Mutating a minibinder against a bacterial cyclodeaminase/cyclohydrolase domain-containing protein

The binder covers a surface of helices and loops on its target, a bacterial cyclodeaminase/cyclohydrolase domain-containing protein. The patch mixes hydrophobic side chains, charged groups and exposed backbone, and includes the C-terminal end of the chain shown.

Target sequence: MKILNEIFAMIESYPQTGSSGVLAAAMASACNSHYAVSLLDVSAKLDDNGRRLVDRLARITQESDYSNKAQDQALQRLRVLGFIN

Starting minibinder, 82 residues: MRRVVRFTRRRRTSSGTVTTTLEFIWEPGADFGDYAYSPERHERVERNAEETAAFFREFAIARYGTDDIDVEVDVVDEPASQ

Predicted starting complex, target first:
Amino acid sequence: MKILNEIFAMIESYPQTGSSGVLAAAMASACNSHYAVSLLDVSAKLDDNGRRLVDRLARITQESDYSNKAQDQALQRLRVLGFIN
Amino acid sequence: MRRVVRFTRRRRTSSGTVTTTLEFIWEPGADFGDYAYSPERHERVERNAEETAAFFREFAIARYGTDDIDVEVDVVDEPASQ
């Protein structure tokens, strides 16, 4: 999914920042309801571009390339990068 | 000493090799803000380093439509920068 790849490009450029951690948490939450992200952290730690990406994540099922397989692969990729358990 | 996990991806093209580097670095005494990097996260990155390299290569193959891509992993301890 293009939205997930775009977020991975951003978080992999600066993988140790709080903003990347918040983006990763938002992506995980969009892929599986087990994961959560604080809206306060989104508003406080992300710039306009990051918040726009979270807005797209909130509507992830409306992406033309929406796929359960891509969501499962994204979760595994987030786990190996250490963003989630 | 700082602990480093370094991934180096090399993609070979007709115009040359495109190199991309991703590093995860942990130093004793590093600050842990909310969602910031932690020693627990660093240990997961180290433990998963080979699997992560395989994912990076596979994602790049799919993105660029070529299998002329290598990903190297270096897991090292380095002197802290002064």
């Amino acid at each position: 999914m293009k939205i997930l790849n775009e977020i991975f490009a951003m978080i992999e450029s600066y993988p140790q920042t709080g903003s990347s951690g918040v983006l990763a948490a938002a992506m995980a939450s969009a892929c599986n309801s087990h994961y959560a992200v604080s809206l306060l952290d989104v508003s406080a730690k992300l710039d306009d571009n990051g918040r726009r990406l979270v807005d797209r994540l909130a509507r992830i099922t409306q992406e033309s390339d929406y796929s359960n397989k891509a969501q499962d692969q994204a979760l595994q990729r987030l786990r190996v990068l250490g963003f989630i358990n | 000493m700082r602990r480093v996990v370094r991934f180096t991806r090399r993609r070979r093209t007709s115009s040359g090799t495109v190199t991309t580097t991703l590093e995860f670095i942990w130093e004793p005494g590093a600050d842990f803000g909310d969602y910031a990097y932690s020693p627990e996260r660093h240990e997961r990155v180290e433990r998963n380093a080979e699997e992560t390299a395989a994912f990076f290569r596979e994602f790049a193959i799919a993105r660029y439509g070529t299998d002329d891509i290598d990903v190297e992993v270096d897991v090292v301890d380095e002197p802290a920068s002064q």

All structures and outcomes here come from computation, with nothing measured in an experiment. Each round mutates the working design, meaning the best binder so far.

Round 1 changes phenylalanine 24 to arginine in the binder's second strand, where the ring rests on target Pro15 and Leu81. If we introduce this mutation, we can expect looser binding, so it is dropped. The variant has no reliable modelled position, perhaps because a charge sits poorly against these nonpolar residues.

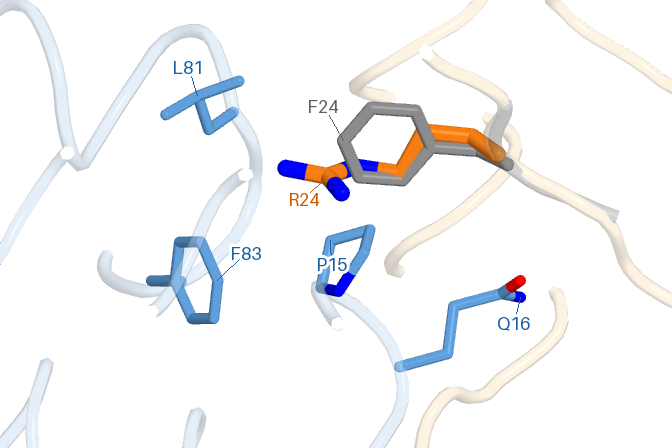
Phenylalanine 24 to arginine, overlaid on the earlier pose, with the old side chain gray, the new one orange, and target Pro15, Gln16, Leu81 and Phe83 blue. Each close-up shows one of several predicted models, with close polar atoms joined by dashes; the description keeps to bonds found in a majority of the models.

Round 2 combines tyrosine 35 to asparagine with asparagine 48 to tyrosine. Tyr35, in a binder loop, lies against target Gly21, Val22, Ala25 and Asp41, while Asn48, in the binder's first helix, touches target Val80 and hydrogen-bonds to the Arg79 backbone. Predicted binding is far worse than that of the working design, which stays. The complex is uncertain, and either the lost ring at 35 or the added bulk at 48 could be responsible.

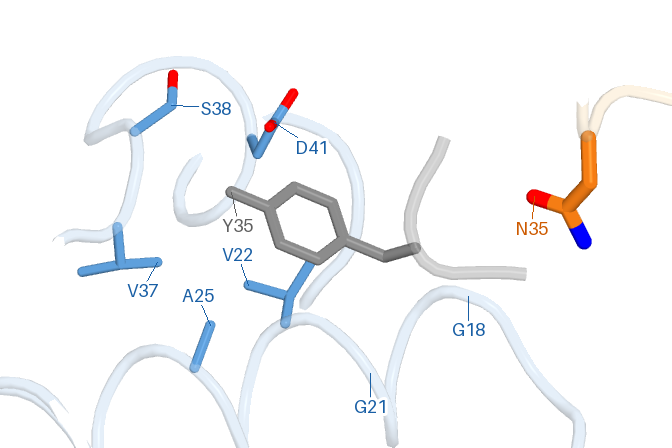
Tyrosine 35 to asparagine, overlaid on the earlier pose near target Gly21, Val22, Ala25 and Asp41.

Round 3 changes arginine 41 to methionine in the binder helix. The arginine hydrogen-bonds to the target backbone at Pro15 and Gly82 and leans on Gly82 and Phe83. Scoring suggests much poorer binding, and arginine stays. No dependable structure emerges, but methionine's side chain cannot donate those hydrogen bonds, which is a likely cause.

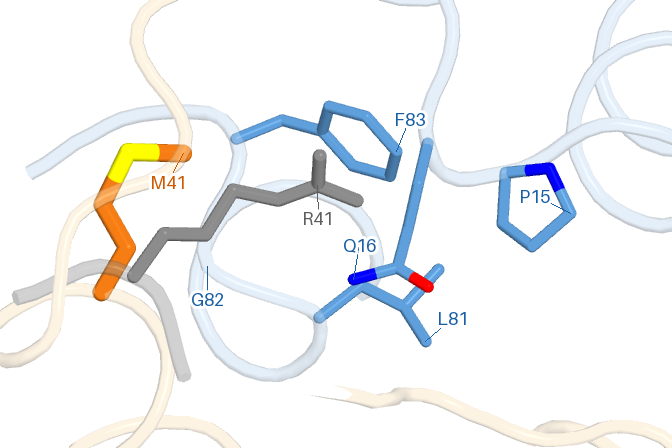
Arginine 41 to methionine beside target Pro15, Gly82 and Phe83.

Round 4 pairs leucine 22 to histidine with arginine 41 to serine. Leu22, in the binder's second strand, touches target Glu12 and Pro15, while binder Arg41 spans Pro15 and Gly82. Carrying both, the binder is predicted to be much weaker than the working design, and neither is kept. Its placement is unresolved. Serine is probably too short to replace arginine, and the histidine's share is unknown.

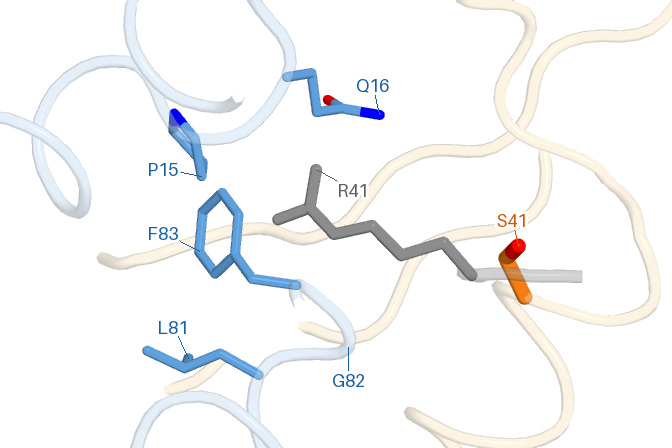
Arginine 41 to serine, overlaid on the earlier pose near target Pro15, Gly82 and Phe83.

Round 5 changes aspartate 34 to threonine and phenylalanine 59 to tryptophan. The loop aspartate grazes target Gly18 and Lys45, and the helix phenylalanine rests on target Arg77. The modelled grip loosens sharply, so the pair is dropped. New contacts cannot be trusted. The larger ring may fit badly, or the loop may need its aspartate.

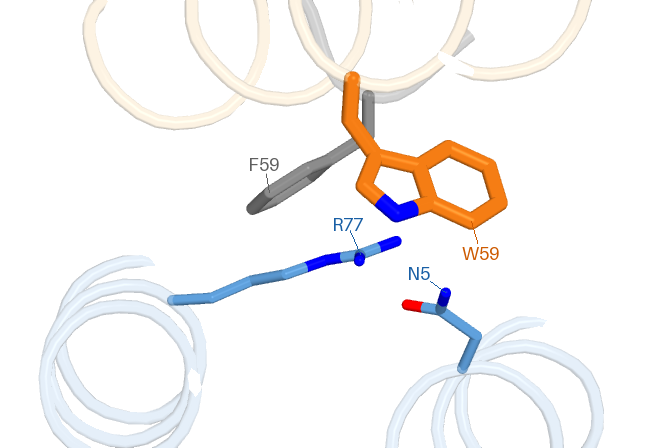
Phenylalanine 59 to tryptophan, overlaid on the earlier pose near target Asn5 and Arg77.

Round 6 changes arginine 41 to glutamine, replacing the binder's link to the backbone of target Pro15 and Gly82. The computed binding verdict is strongly unfavorable, and arginine remains. There is no convincing pose. Glutamine can donate hydrogen bonds, so the site seems to need arginine's reach, charge or flat guanidinium group as well.

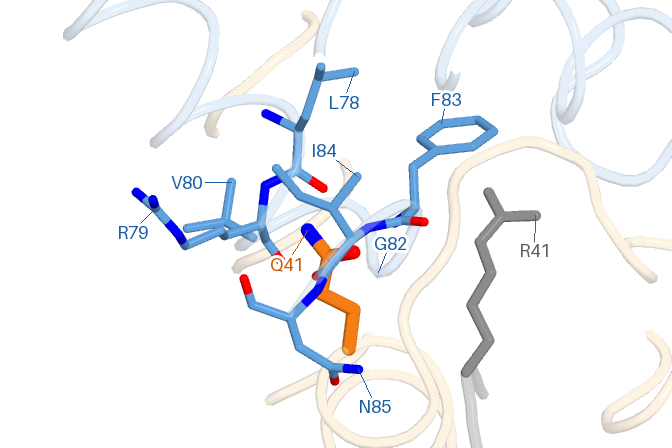
Arginine 41 to glutamine, overlaid on the earlier pose near target Gly82, Phe83 and Ile84.

Round 7 changes phenylalanine 59 to leucine, at the contact with target Arg77. With this mutation we can expect looser binding, and it is set aside. The geometry is uncertain, but a flat ring plausibly covers an arginine side chain better than a smaller, branched leucine does.

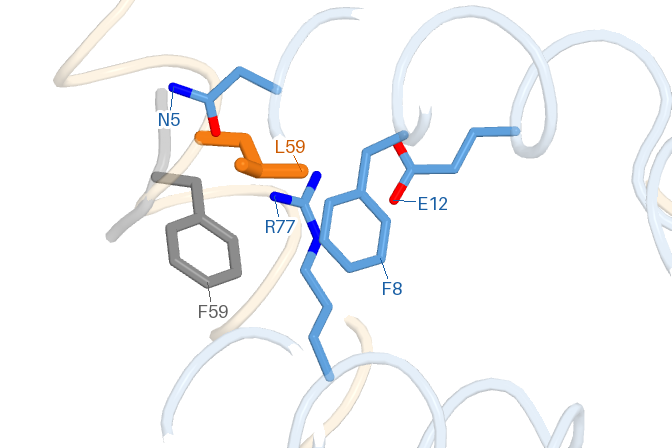
Phenylalanine 59 to leucine, overlaid on the earlier pose near target Phe8, Glu12 and Arg77.

Round 8 changes arginine 44 to glycine. This binder helix residue lies on target Gly82 and hydrogen-bonds to its backbone and to Asn85. Predicted binding is far worse than that of the working design, which stands. The variant cannot be placed reliably. Glycine removes the whole side chain and may also destabilize the helix.

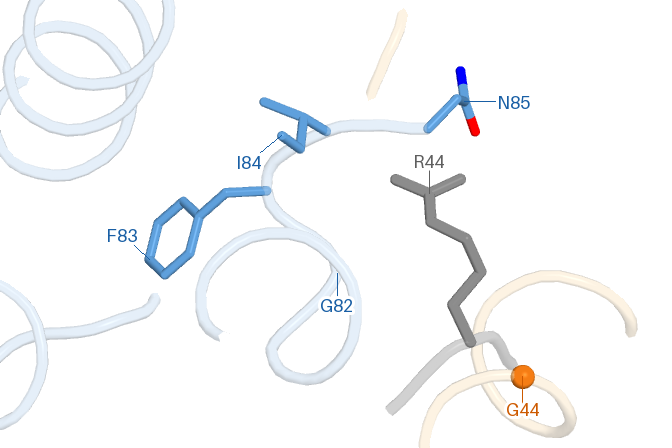
Arginine 44 to glycine, overlaid on the earlier pose near target Gly82 and Asn85.

Round 9 joins isoleucine 25 to valine with tyrosine 37 to phenylalanine. Both meet target Gln16, the strand isoleucine through a backbone hydrogen bond and the loop tyrosine through packing. Scoring suggests poorer binding, and both are discarded. With no trustworthy structure, the contacts do not explain the cost of such conservative changes.

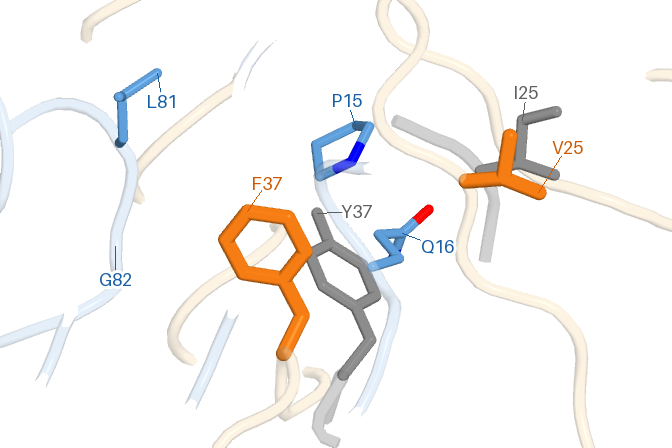
Tyrosine 37 to phenylalanine and isoleucine 25 to valine beside target Pro15 and Gln16.

Round 10 changes threonine 52 to phenylalanine and phenylalanine 59 to leucine. In the binder helix, Thr52 touches target Val80 and hydrogen-bonds to its backbone, and Phe59 meets target Arg77. Carrying these, the binder is expected to be weaker than the working design, so neither stays. Its pose is unsettled. Leucine 59 alone is also unfavorable, so the new ring at 52 apparently offers no rescue.

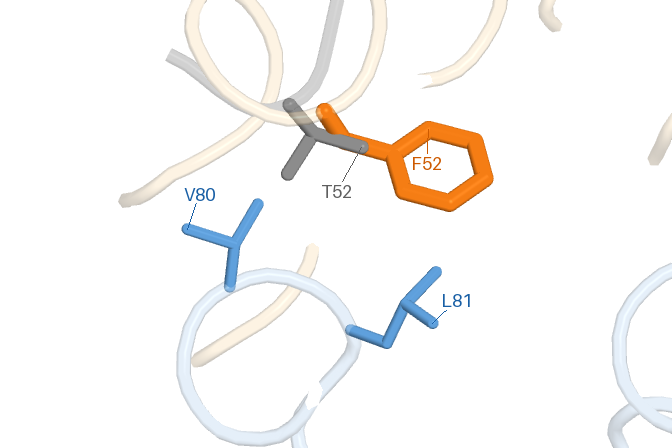
Threonine 52 to phenylalanine beside target Val80 and Leu81.

Round 11 changes phenylalanine 55 to leucine and phenylalanine 56 to lysine in the binder helix. The first ring contacts target Gln76 and Val80, and the second Leu81. The predicted grip tightens, and this variant becomes the working design. Binder Leu55 keeps the same partners, while Lys56 trades the Leu81 contact for a salt bridge with target Glu12. That charge pairing is a plausible reason, though neither mutation is tested alone.

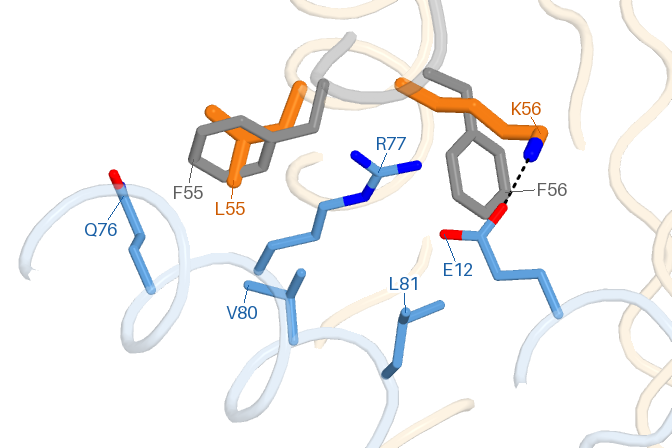
Phenylalanine 55 to leucine and phenylalanine 56 to lysine beside target Glu12, Gln76, Val80 and Leu81.

Round 12 changes tyrosine 35 to arginine and tyrosine 37 to leucine. Binder Tyr35 now covers target Gly18, Gly21, Val22 and Ala25 and hydrogen-bonds to Asp41, while binder Tyr37 lies against target Gln16, bonded backbone to backbone. The computed verdict on binding is strongly unfavorable, and both tyrosines stay. No clear pose results. Flat rings probably suit this surface, where glycines let a side chain come close to the target helix.

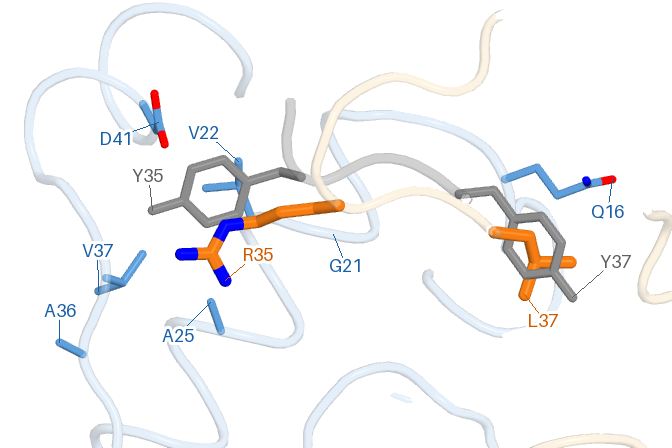
Tyrosine 35 to arginine and tyrosine 37 to leucine beside target Gln16, Gly21, Val22 and Asp41.

Round 13 changes threonine 52 to valine, where the threonine touches target Val80 and hydrogen-bonds to its backbone. If we introduce it, we can expect tighter binding, and it joins the working design. Valine keeps the Val80 packing, binder Asn48 gains a bond to that backbone, and binder Leu55 reaches target Arg77 and Leu81. On the binder strand, Leu22 loses target Glu12, Phe24 loses Leu81, and Ile25 loses its bond to Gln16. Swapping a hydroxyl for a methyl likely suits this hydrophobic spot while adding little bulk.

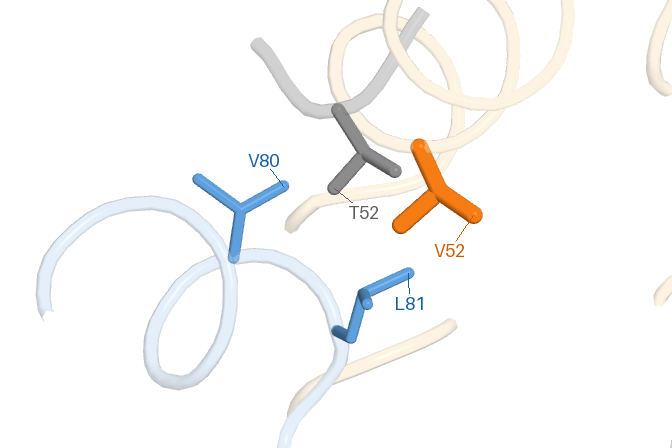
Threonine 52 to valine beside target Val80 and Leu81.

Round 14 combines phenylalanine 24 to methionine with alanine 36 to glycine. The strand phenylalanine now rests on target Pro15 and Gln16, and the loop alanine on Thr17. Predicted binding is far better than that of the working design, so both are carried forward. The new residues only brush the target, but binder Phe32 gains contact with target Gln16, and the backbone of binder Asp34 hydrogen-bonds to target Lys45. More flexible residues may let the loop settle, though the credit cannot be divided.

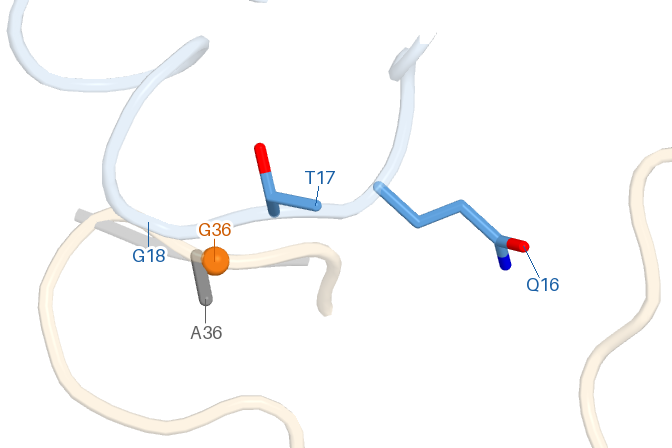
Alanine 36 to glycine beside target Gln16, Thr17 and Gly18.

Round 15 changes aspartate 34 to threonine and leucine 55 to glutamate. The aspartate's backbone bonds to target Lys45, and the leucine sits against target Arg77 and Leu81. Scoring suggests much poorer binding, and the pair is dropped. The new contacts are unknown. A charge beside Leu81 may be costly, but threonine 34 also appears in round 5 and could contribute to both losses.

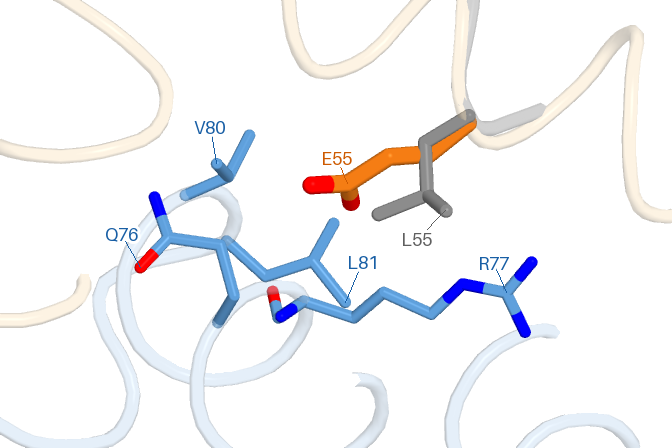
Leucine 55 to glutamate, overlaid on the earlier pose near target Arg77, Val80 and Leu81.

Round 16 changes valine 52 to methionine and phenylalanine 59 to histidine. The valine touches target Val80, and the ring now nestles among target Phe8, Glu12, Arg77 and Leu81. Carrying both, the binder is predicted to be much weaker than the working design, which stays. Met52 reaches target Val80 and Leu81, but His59 only grazes Arg77. Binder Asp34 and Arg44 lose their hydrogen bonds to target Lys45 and Asn85, and binder Tyr35 leaves Gly18. Lost packing at 59 is a likely cause, although methionine may also shift the helix.

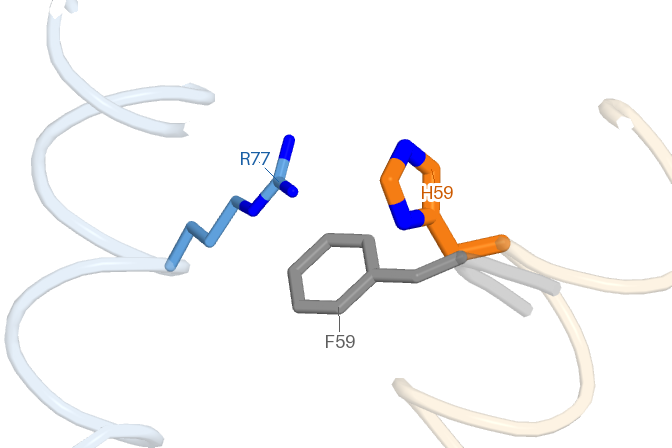
Phenylalanine 59 to histidine near target Arg77, with the old binder overlaid on the new pose.

Round 17 pairs tyrosine 37 to leucine with arginine 41 to glutamine. The tyrosine holds target Gln16, while the arginine bonds to the target backbone at Pro15 and Leu81 and lies over Gly82 and Phe83. The modelled grip loosens greatly, and neither is kept. The binder adopts a different pose, with Leu37 on target Arg77 and Val80 and Gln41 scarcely in contact, suggesting that the original pair helps set its orientation.

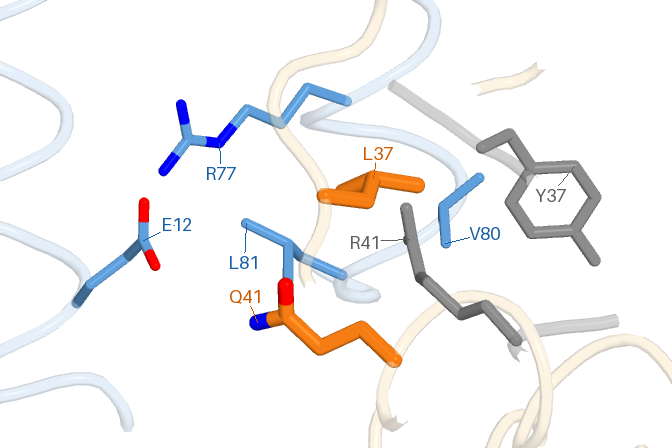
Arginine 41 to glutamine and tyrosine 37 to leucine near target Glu12, Arg77, Val80 and Leu81, with the old binder overlaid on the new pose.

The best design overall comes from round 14 and is predicted to bind far better than the start. It carries phenylalanine 24 to methionine, alanine 36 to glycine, threonine 52 to valine, phenylalanine 55 to leucine and phenylalanine 56 to lysine.

Final sequence: MRRVVRFTRRRRTSSGTVTTTLEMIWEPGADFGDYGYSPERHERVERNAEEVAALKREFAIARYGTDDIDVEVDVVDEPASQ

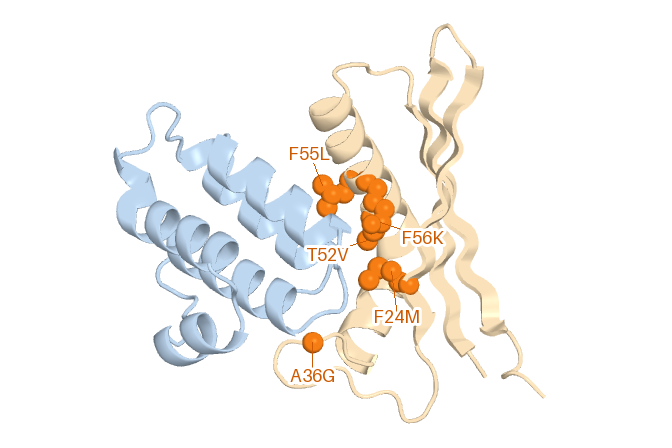
The whole final complex, with the target pale blue, the binder pale orange, and side chains that differ from the start as orange spheres.

Against this target, the predictions favor arginines at binder positions 41 and 44, which hydrogen-bond to exposed backbone at target Pro15 and near the C-terminus. Further along the binder helix, they favor compact hydrophobic residues at 52 and 55 against target Val80 and Leu81, and phenylalanine at 59. Charge pairs border this patch, binder Lys56 with target Glu12 and the untested binder Glu58 with target Arg77. In the binder loop they favor tyrosines at 35 and 37 and retaining aspartate at 34, with glycine at 36 accompanied by methionine at strand position 24.

The predictions argue most directly against replacing Arg41, stripping Arg44 to glycine, shrinking Phe59 to leucine or placing arginine at binder position 24. Paired mutations also caution, less certainly, against losing the loop tyrosines, adding bulk at 52 or charge at 55, and using tryptophan or histidine at 59.